# Shaping a two-helix minibinder against RimI

An arginine on one of the target's helices stood out at this site, since both helices of the starting binder converged on it. The target was ribosomal protein S18 acetylase RimI from Cohaesibacter gelatinilyticus, and the binder was a 66-residue miniprotein. All structures and binding outcomes here were computed, and none was checked by experiment.

Target sequence: MTQFNTNCSVTIGPILRKDWPFLSEVELSAAQLFKDSPYPELASSAACTGDAVEQHFATGGLGWSAKTAEGALAGFIIAHRVGASDLHIDELSVGADYQGQGIGTSLLDHCIKEAKPQSFDALFLTTYSDIAWNGPFYARHGFEIIPTETQPYWLRDIVSREIAAGANTQSRIAMRLDL

Starting binder: MLSEEEIATARGLFFYLRRIFEKQIKIREARAESKGTEEAKEAYKKVKEEYKKLQKEFAEFIAAAQ

Co-folded model of the target and the binder:
Amino acid sequence: MTQFNTNCSVTIGPILRKDWPFLSEVELSAAQLFKDSPYPELASSAACTGDAVEQHFATGGLGWSAKTAEGALAGFIIAHRVGASDLHIDELSVGADYQGQGIGTSLLDHCIKEAKPQSFDALFLTTYSDIAWNGPFYARHGFEIIPTETQPYWLRDIVSREIAAGANTQSRIAMRLDL
Amino acid sequence: MLSEEEIATARGLFFYLRRIFEKQIKIREARAESKGTEEAKEAYKKVKEEYKKLQKEFAEFIAAAQ
């Protein structure tokens, strides 16, 4: 076994232009976890295609990668700024061969670390409450579920549109981390 | 007119949601083809209609900002 060495050599850094073509592959690999979830249809699809990635960064989106010593992309996190003071985490993916090794924590911790000096007030995300590992992962980092009536309008709009796109109404939730 | 911050926010939200819709359209298309049920076909039609709405709203927002 020669490909499983991420524990010792993973480096967190900015997503580079040369990394863009590989994000969807990592997202697809990471999605295999959904096979055993209430949403197995998610296991075979990825959306970080070249155009979507290009637009994310062209409009000022943020992103960080986890790379092996060989330069292979093991995981990534991307986020975009909302208004003056909020960040929305758009995707956090760790490839299947690299899962369970703290890489997701490292990516999220790095995103939080980089957000603080930029005077962000809070980080936000949406997720499925009935996927056993997602909620607890974010909760361990201090994220809390926020009820619809306390969500800012932009976040309510995101959730509403995700539901319109097919997300389950009862299980699609928003979470917030105060910085 | 809208501030640069408001425009940047709208773009970020739109491109995030575009990713979500394009993924769901692909999933619903495959299901409609493989299952062939009226439920699967309707879900595919609905997500495409909602995506067109999103695109139109964003285009109108950007046009109004200029």
């Amino acid at each position: 076994m020669t490909q499983f060495n991420t524990n010792c050599s993973v480096t967190i850094g900015p997503i580079l232009r040369k990394d863009w073509p590989f994000l969807s592959e990592v997202e697809l690999s990471a999605a295999q976890l959904f096979k055993d979830s209430p949403y197995p249809e998610l296991a075979s699809s990825a959306a970080c295609t070249g155009d979507a990635v290009e637009q994310h960064f062209a409009t000022g989106g943020l992103g960080w990668s986890a790379k092996t010593a060989e330069g292979a992309l093991a995981g990534f996190i991307i986020a975009h700024r909302v208004g003056a003071s909020d960040l929305h985490i758009d995707e956090l993916s760790v490839g299947a061969d690299y899962q369970g090794q703290g890489i997701g924590t490292s990516l999220l911790d790095h995103c939080i670390k980089e957000a603080k000096p930029q005077s962000f007030d809070a980080l936000f995300l949406t997720t499925y409450s009935d996927i056993a590992w997602n909620g607890p992962f974010y909760a361990r980092h201090g994220f809390e579920i926020i009820p619809t009536e306390t969500q800012p309008y932009w976040l309510r709009d995101i959730v509403s549109r995700e539901i319109a796109a097919g997300a389950n109404t009862q299980s699609r939730i928003a979470m917030r981390l105060d910085l | 007119m809208l501030s640069e911050e408001e425009i940047a926010t709208a773009r970020g939200l739109f491109f995030y949601l575009r990713r979500i819709f394009e993924k769901q359209i692909k999933i619903r298309e495959a299901r409609a083809e493989s299952k062939g049920t009226e439920e699967a076909k309707e879900a595919y039609k609905k997500v495409k209609e909602e995506y067109k709405k999103l695109q139109k709203e964003f285009a109108e927002f950007i046009a109004a900002a200029q």

Each design mutated the parent sequence, meaning the best binder up to that point, and was judged against it. Mutated positions always belong to the binder.

## Phe15 to Trp, Leu17 to Phe, Phe21 to Ile

This first-helix variant had lower predicted affinity than the parent. Trp15 kept the target's Gln55 and Thr59, and Phe17 added Asp157 and Ile158 to its contact with Arg161. However, Phe21 had covered the target's Arg161, Ala164 and Ala165, whereas Ile21 only grazed Ala165. Losing that broad ring may have outweighed the gains.

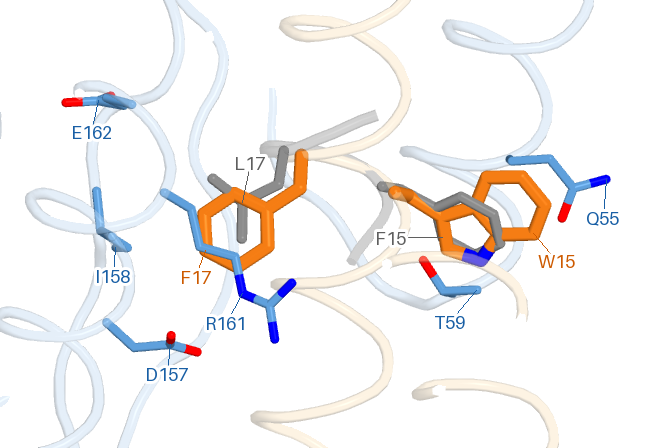
Leu17 to Phe and Phe15 to Trp near the target's Gln55, Thr59, Asp157, Ile158 and Arg161, with old side chains gray, new ones orange and target residues blue. Here and below, any dashes link polar atoms that lie close in one sampled model; some don't hold up in repeat predictions, and the text doesn't count them.

## Ile27 to Lys

This first-helix mutation impaired predicted binding. Isoleucine had rested against the target's Glu41, Leu42 and Ser45, while lysine made only a hydrogen bond to the Glu41 backbone. Despite the nearby acid, nonpolar contact seemed more valuable here than positive charge.

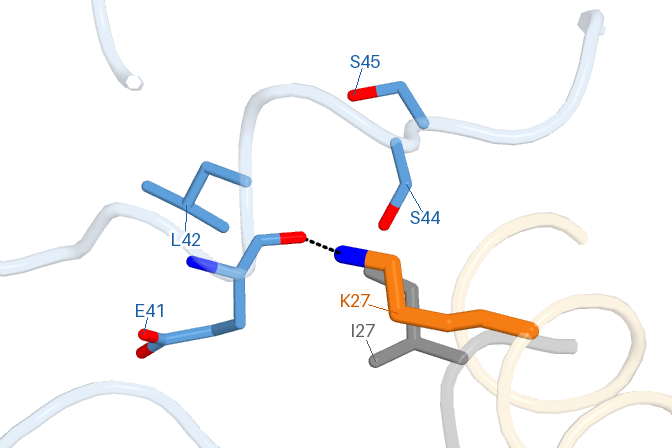
Ile27 to Lys beside the target's Glu41, Leu42 and Ser45.

## Glu5 to Lys, Arg31 to Tyr, Leu54 to Ile

Together these mutations greatly worsened modelled binding. Lys5 kept a backbone hydrogen bond with the target's Ala84 but lost Gly83. Tyr31 still met Glu41, and Ile54, on the second helix, still met Arg161. The binder's Arg19 and Lys23 both left the target's Ala47, but these modest changes did not readily explain so large a drop.

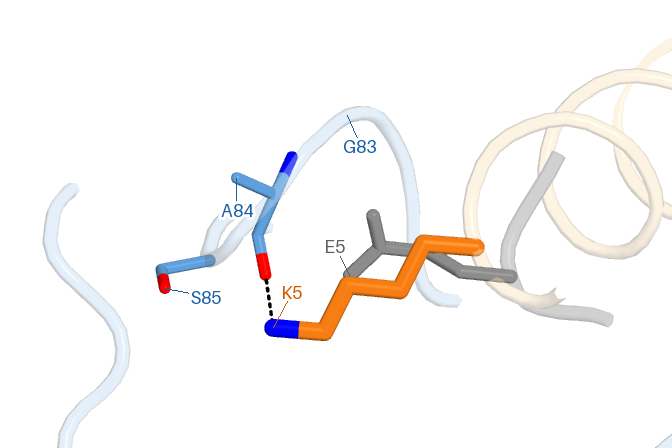
Glu5 to Lys beside the target's Gly83, Ala84 and Ser85.

## Leu13 to Gln, Tyr16 to Gln, Glu57 to Gln

With these glutamines, the expected result was a large loss of binding. Tyr16 had lain against the target's His80, His88, Asp90, Ile158 and Glu162, hydrogen bonding to Thr126 and Glu162. Gln16 reached only the histidines and Asp90. Gln13 traded Trp154 for His80, and Gln57 reduced a salt bridge with Arg161 to a hydrogen bond. Removing the well-enclosed tyrosine was a plausible cause, though it was not isolated.

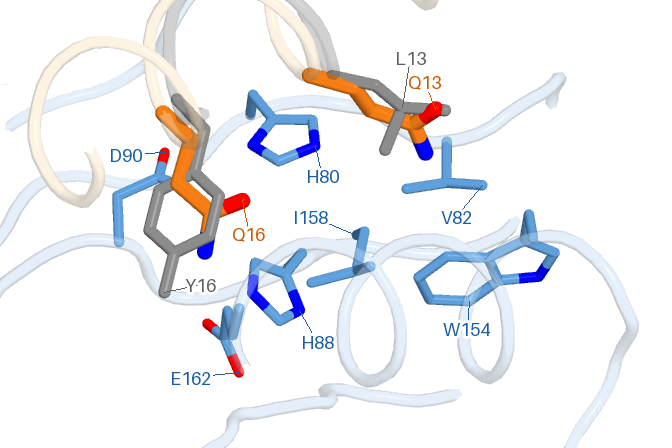
Tyr16 to Gln and Leu13 to Gln among the target's His80, His88, Asp90, Trp154, Ile158 and Glu162.

## Thr9 to Ser, Ile27 to Ala, Glu57 to Lys

This design was predicted to hold the target more weakly. Ser9 preserved threonine's contact with the target's Val82 and its hydrogen bond to the Gly83 backbone. The small Ala27 reached Ser45 but neither Glu41 nor Leu42, and Lys57 put a like charge near Arg161 in place of the salt bridge. Either of those changes could have contributed.

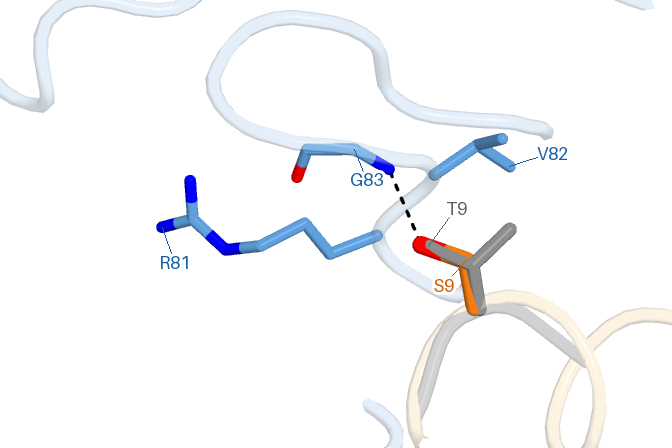
Thr9 to Ser beside the target's Arg81, Val82 and Gly83.

## Glu5 to Asn, Gln24 to Leu, Ile27 to Glu

Computed affinity for this variant was far lower than for the parent. Asn5 lost the hydrogen bond to the target's Ala84, and Leu24 simply kept the Ala165 contact. Glu27 gave up Leu42 and Ser45 and sat against Glu41, where like charges may have repelled. The binder's Phe21 also slipped off Arg161 and Ala164.

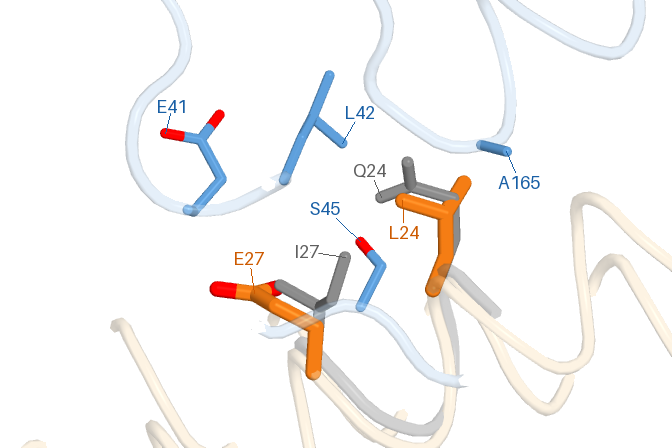
Ile27 to Glu and Gln24 to Leu near the target's Glu41, Leu42, Ser45 and Ala165.

## Tyr16 to Phe, Arg19 to Tyr, Glu50 to Ser

These mutations severely impaired predicted binding. The binder could not be placed reliably, so its new contacts were unknown. Phenylalanine lacked the hydroxyl that Tyr16 offered to the target's Thr126 and Glu162, while Tyr19 could not reproduce arginine's salt bridges with the target's Glu27 and Glu91. Glu50 had touched Ala164. Lost polar pairing was a reasonable but unproven explanation.

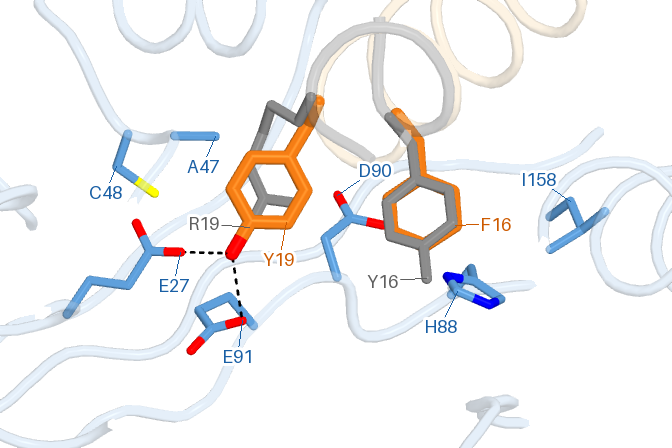
Tyr16 to Phe and Arg19 to Tyr near the target's Glu27, Ala47, His88, Asp90 and Glu91.

## Gln24 to Phe

This first-helix mutation improved modelled binding. Glutamine had touched only the target's Ala165, whereas phenylalanine spanned Leu42, Ala165 and Gly166. The ring apparently filled a nonpolar gap that the earlier leucine had not bridged. The gain came although the binder's Tyr16 lost its hydrogen bond to Thr126 and Lys23 its salt bridge to the target's Glu27. This design became the parent sequence.

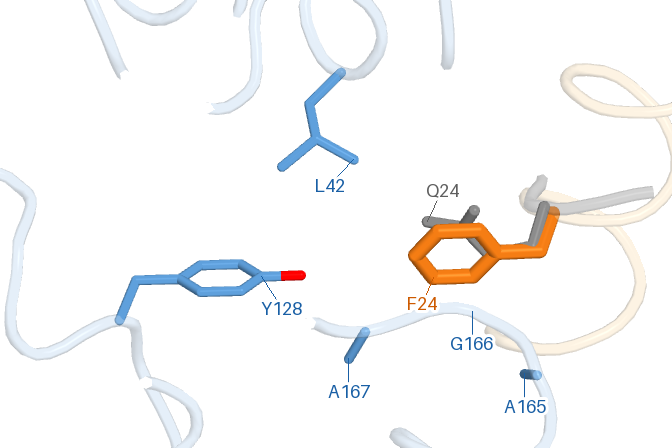
Gln24 to Phe among the target's Leu42, Tyr128, Ala165 and Gly166.

## Arg31 to Glu

Reversing this charge produced essentially no change in expected binding. In the new parent, Arg31 had no persistent target contact, and glutamate only brushed the target's Glu41. Contacts shifted around the binder's Tyr16 and Arg19 without net benefit. The position seemed peripheral, and the parent was retained.

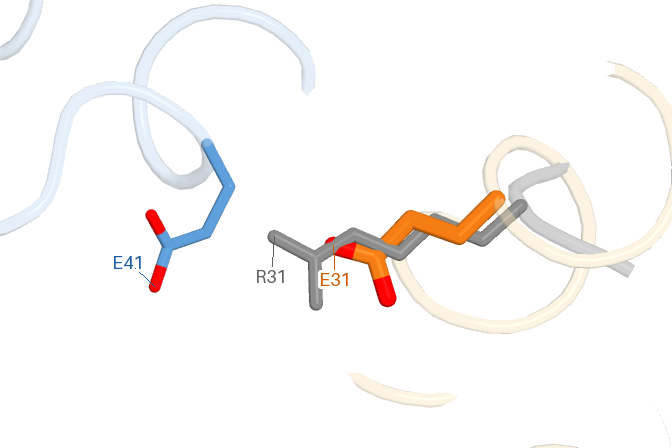
Arg31 to Glu near the target's Glu41.

## Ile27 to Tyr, Val47 to Leu, Glu50 to Leu

With these mutations, the target was predicted to be held more weakly. On the second helix, Leu47 and Leu50 merely preserved contacts with the target's Ala165 and Ala164. Tyr27 kept Glu41 but lost Leu42 and Ser45, suggesting that extra bulk could not replace isoleucine's fit. The binder's Tyr16 gained hydrogen bonds but left His80, and Phe21 left Ala164.

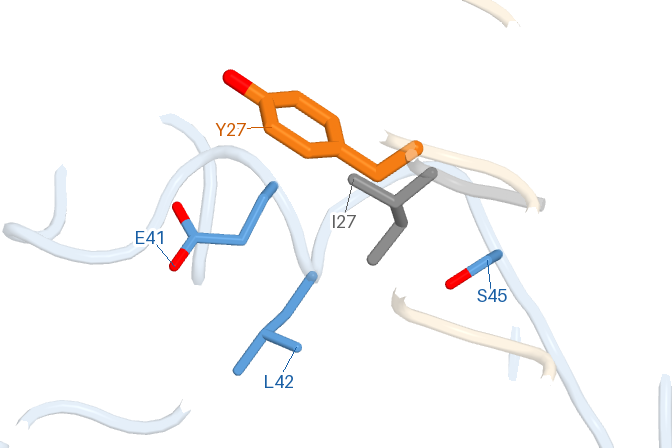
Ile27 to Tyr beside the target's Glu41, Leu42 and Ser45.

## Glu5 to Lys, Tyr16 to Arg, Ile27 to Asn

This variant had far lower predicted affinity. Lys5 made no lasting contact, and Arg16 retained only the target's His80, pairing with neither Asp90 nor Glu162. Asn27 hydrogen bonded to the Gly166 backbone but lost Leu42 and Ser45. Several parts of the interface thinned together, so no single mutation could be blamed.

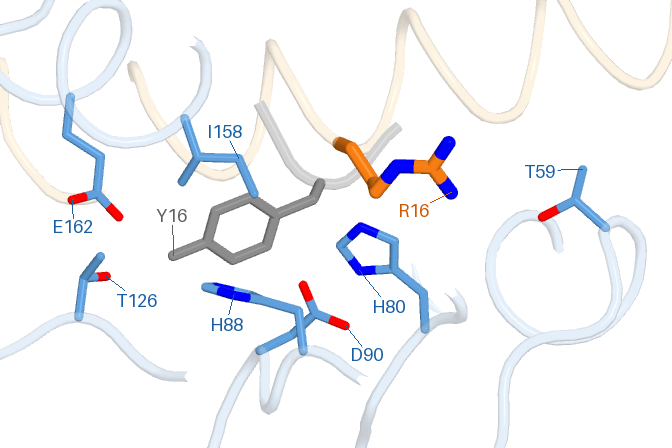
Tyr16 to Arg among the target's His80, His88, Asp90, Thr126, Ile158 and Glu162.

## Lys48 to Arg

This second-helix mutation did not appreciably move computed binding. Neither side chain engaged the target consistently, and the charge was conserved, which probably explained the indifference. It was not carried forward.

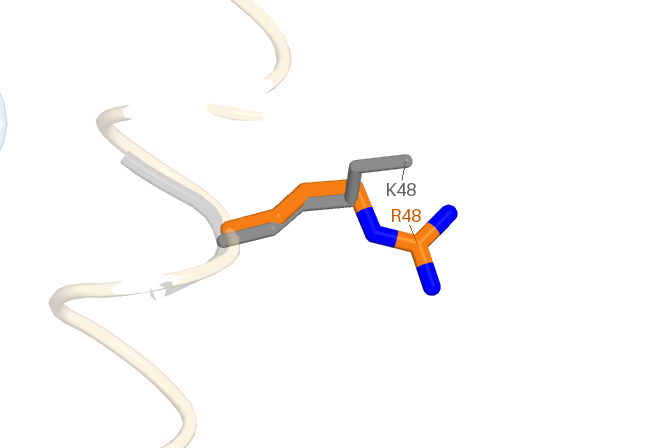
Lys48 to Arg, with no target residue close enough to be drawn.

## Phe15 to Arg

This mutation left modelled binding much as it was. Arginine lay against the target's Gln55 and Thr59, as phenylalanine had, and added a hydrogen bond to Thr59, while the binder's Thr9 lost Val82. This polar patch apparently did not require a ring. The parent kept Phe15.

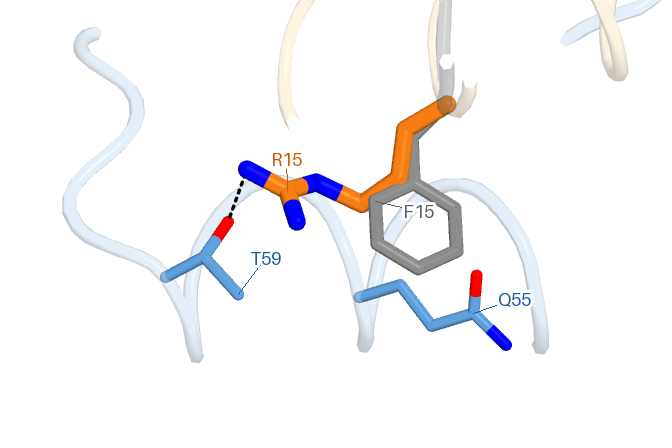
Phe15 to Arg beside the target's Gln55 and Thr59.

## Gly12 to Asp, Phe15 to Met, Arg18 to Asn

The expected result of these first-helix mutations was a large loss of binding. No trustworthy bound arrangement emerged, leaving the explanation tentative. Gly12 had just skimmed the target's His80, so aspartate may have crowded that surface. Asn18 lacked the charge for arginine's salt bridge to Asp51. Met15 was a weaker suspect, given the tolerance already seen there.

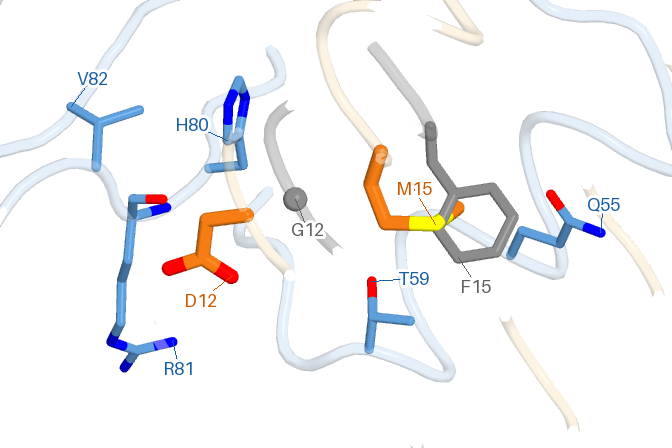
Phe15 to Met and Gly12 to Asp near the target's Gln55, Thr59, His80, Arg81 and Val82.

## Phe21 to Leu

With leucine here, the binder was predicted to grip the target more weakly. It kept the target's Ala165 but lost Arg161 and Ala164, much as isoleucine had. This lone mutation suggested that hydrophobicity was not enough, and that the flat ring was needed to cover the arginine and both alanines.

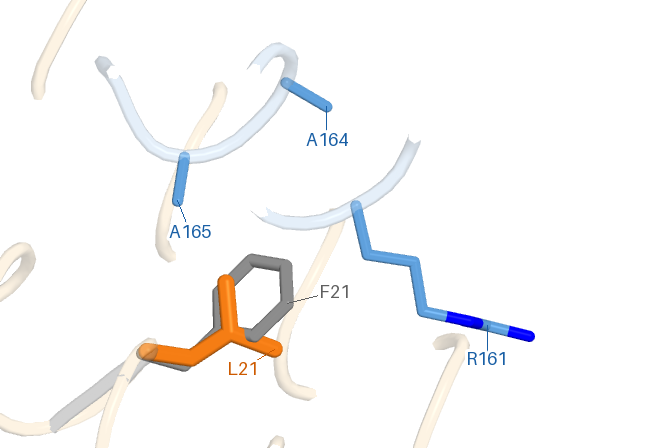
Phe21 to Leu beside the target's Arg161, Ala164 and Ala165.

## Glu5 to Gln, Thr9 to Asn, Leu13 to Arg

This variant had higher predicted affinity than the parent. Gln5 kept only the hydrogen bond to the target's Ala84 backbone. Asn9 preserved the Val82 and Gly83 interactions and added Arg81. Arg13 retained leucine's contacts with Trp154 and Ile158 while forming a salt bridge to Asp157. Its long stem and charged tip seemed suited to that mixed surface, although the credit could not be divided. All three mutations entered the parent sequence.

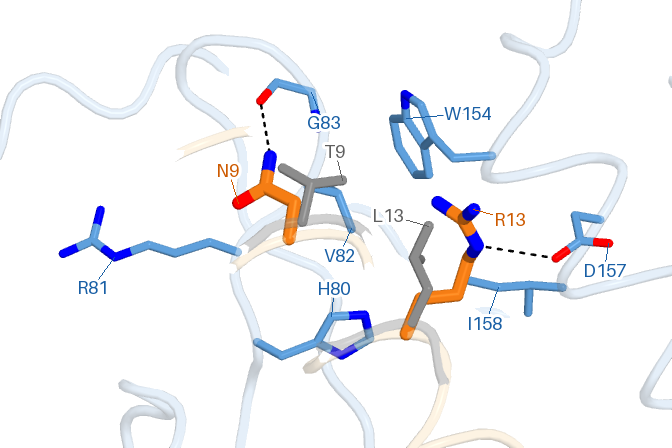
Leu13 to Arg and Thr9 to Asn near the target's Arg81, Val82, Gly83, Trp154, Asp157 and Ile158.

## Glu57 to Val

This second-helix mutation made little difference to predicted binding. Glutamate's salt bridge with the target's Arg161 gave way to a faint contact. The bridge therefore seemed dispensable, making its loss a less likely cause of the earlier declines with Gln57 and Lys57. Valine was not adopted.

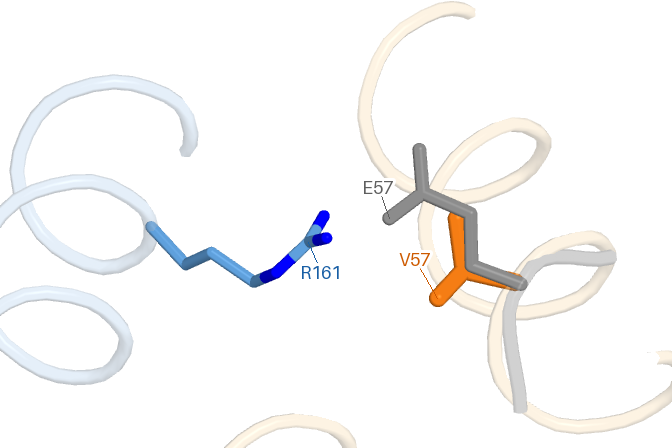
Glu57 to Val beside the target's Arg161.

## The resulting binder

The best design combined Gln24 to Phe with Glu5 to Gln, Thr9 to Asn and Leu13 to Arg. It was predicted to bind better than the starting sequence, with a confidently modelled interface.

Final binder: MLSEQEIANARGRFFYLRRIFEKFIKIREARAESKGTEEAKEAYKKVKEEYKKLQKEFAEFIAAAQ

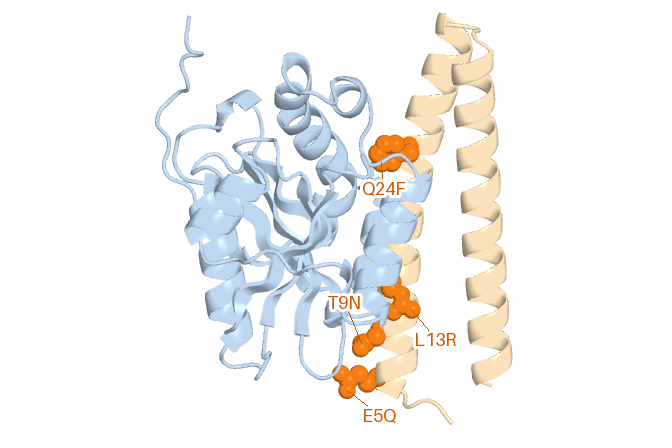
The whole final complex, with the target pale blue, the binder pale orange and side chains that differ from the start as orange spheres.

## What this target wants from a binder

The predictions favored a first helix with well-fitted nonpolar side chains: phenylalanine at 21 over the target's Arg161, Ala164 and Ala165, phenylalanine at 24 between Leu42 and Ala165, and isoleucine at 27 against Glu41, Leu42 and Ser45. Aliphatic replacements at 21 were best avoided, and every replacement at 27 lost Leu42 and accompanied weaker predicted binding.

Along the rest of that helix, the models favored side chains combining surface contact with polar pairing. These were tyrosine at 16 in the pocket lined by the target's His80, His88, Asp90 and Glu162, arginine at 19 near the target's acids, and the trio of Gln5, Asn9 and Arg13. Designs that replaced Tyr16, Arg19, Gly12 or Arg18 fared far worse computationally, though always with other mutations present, so keeping them was the cautious choice. Positions 15, 31, 48 and 57 each tolerated a substitution with no predicted gain.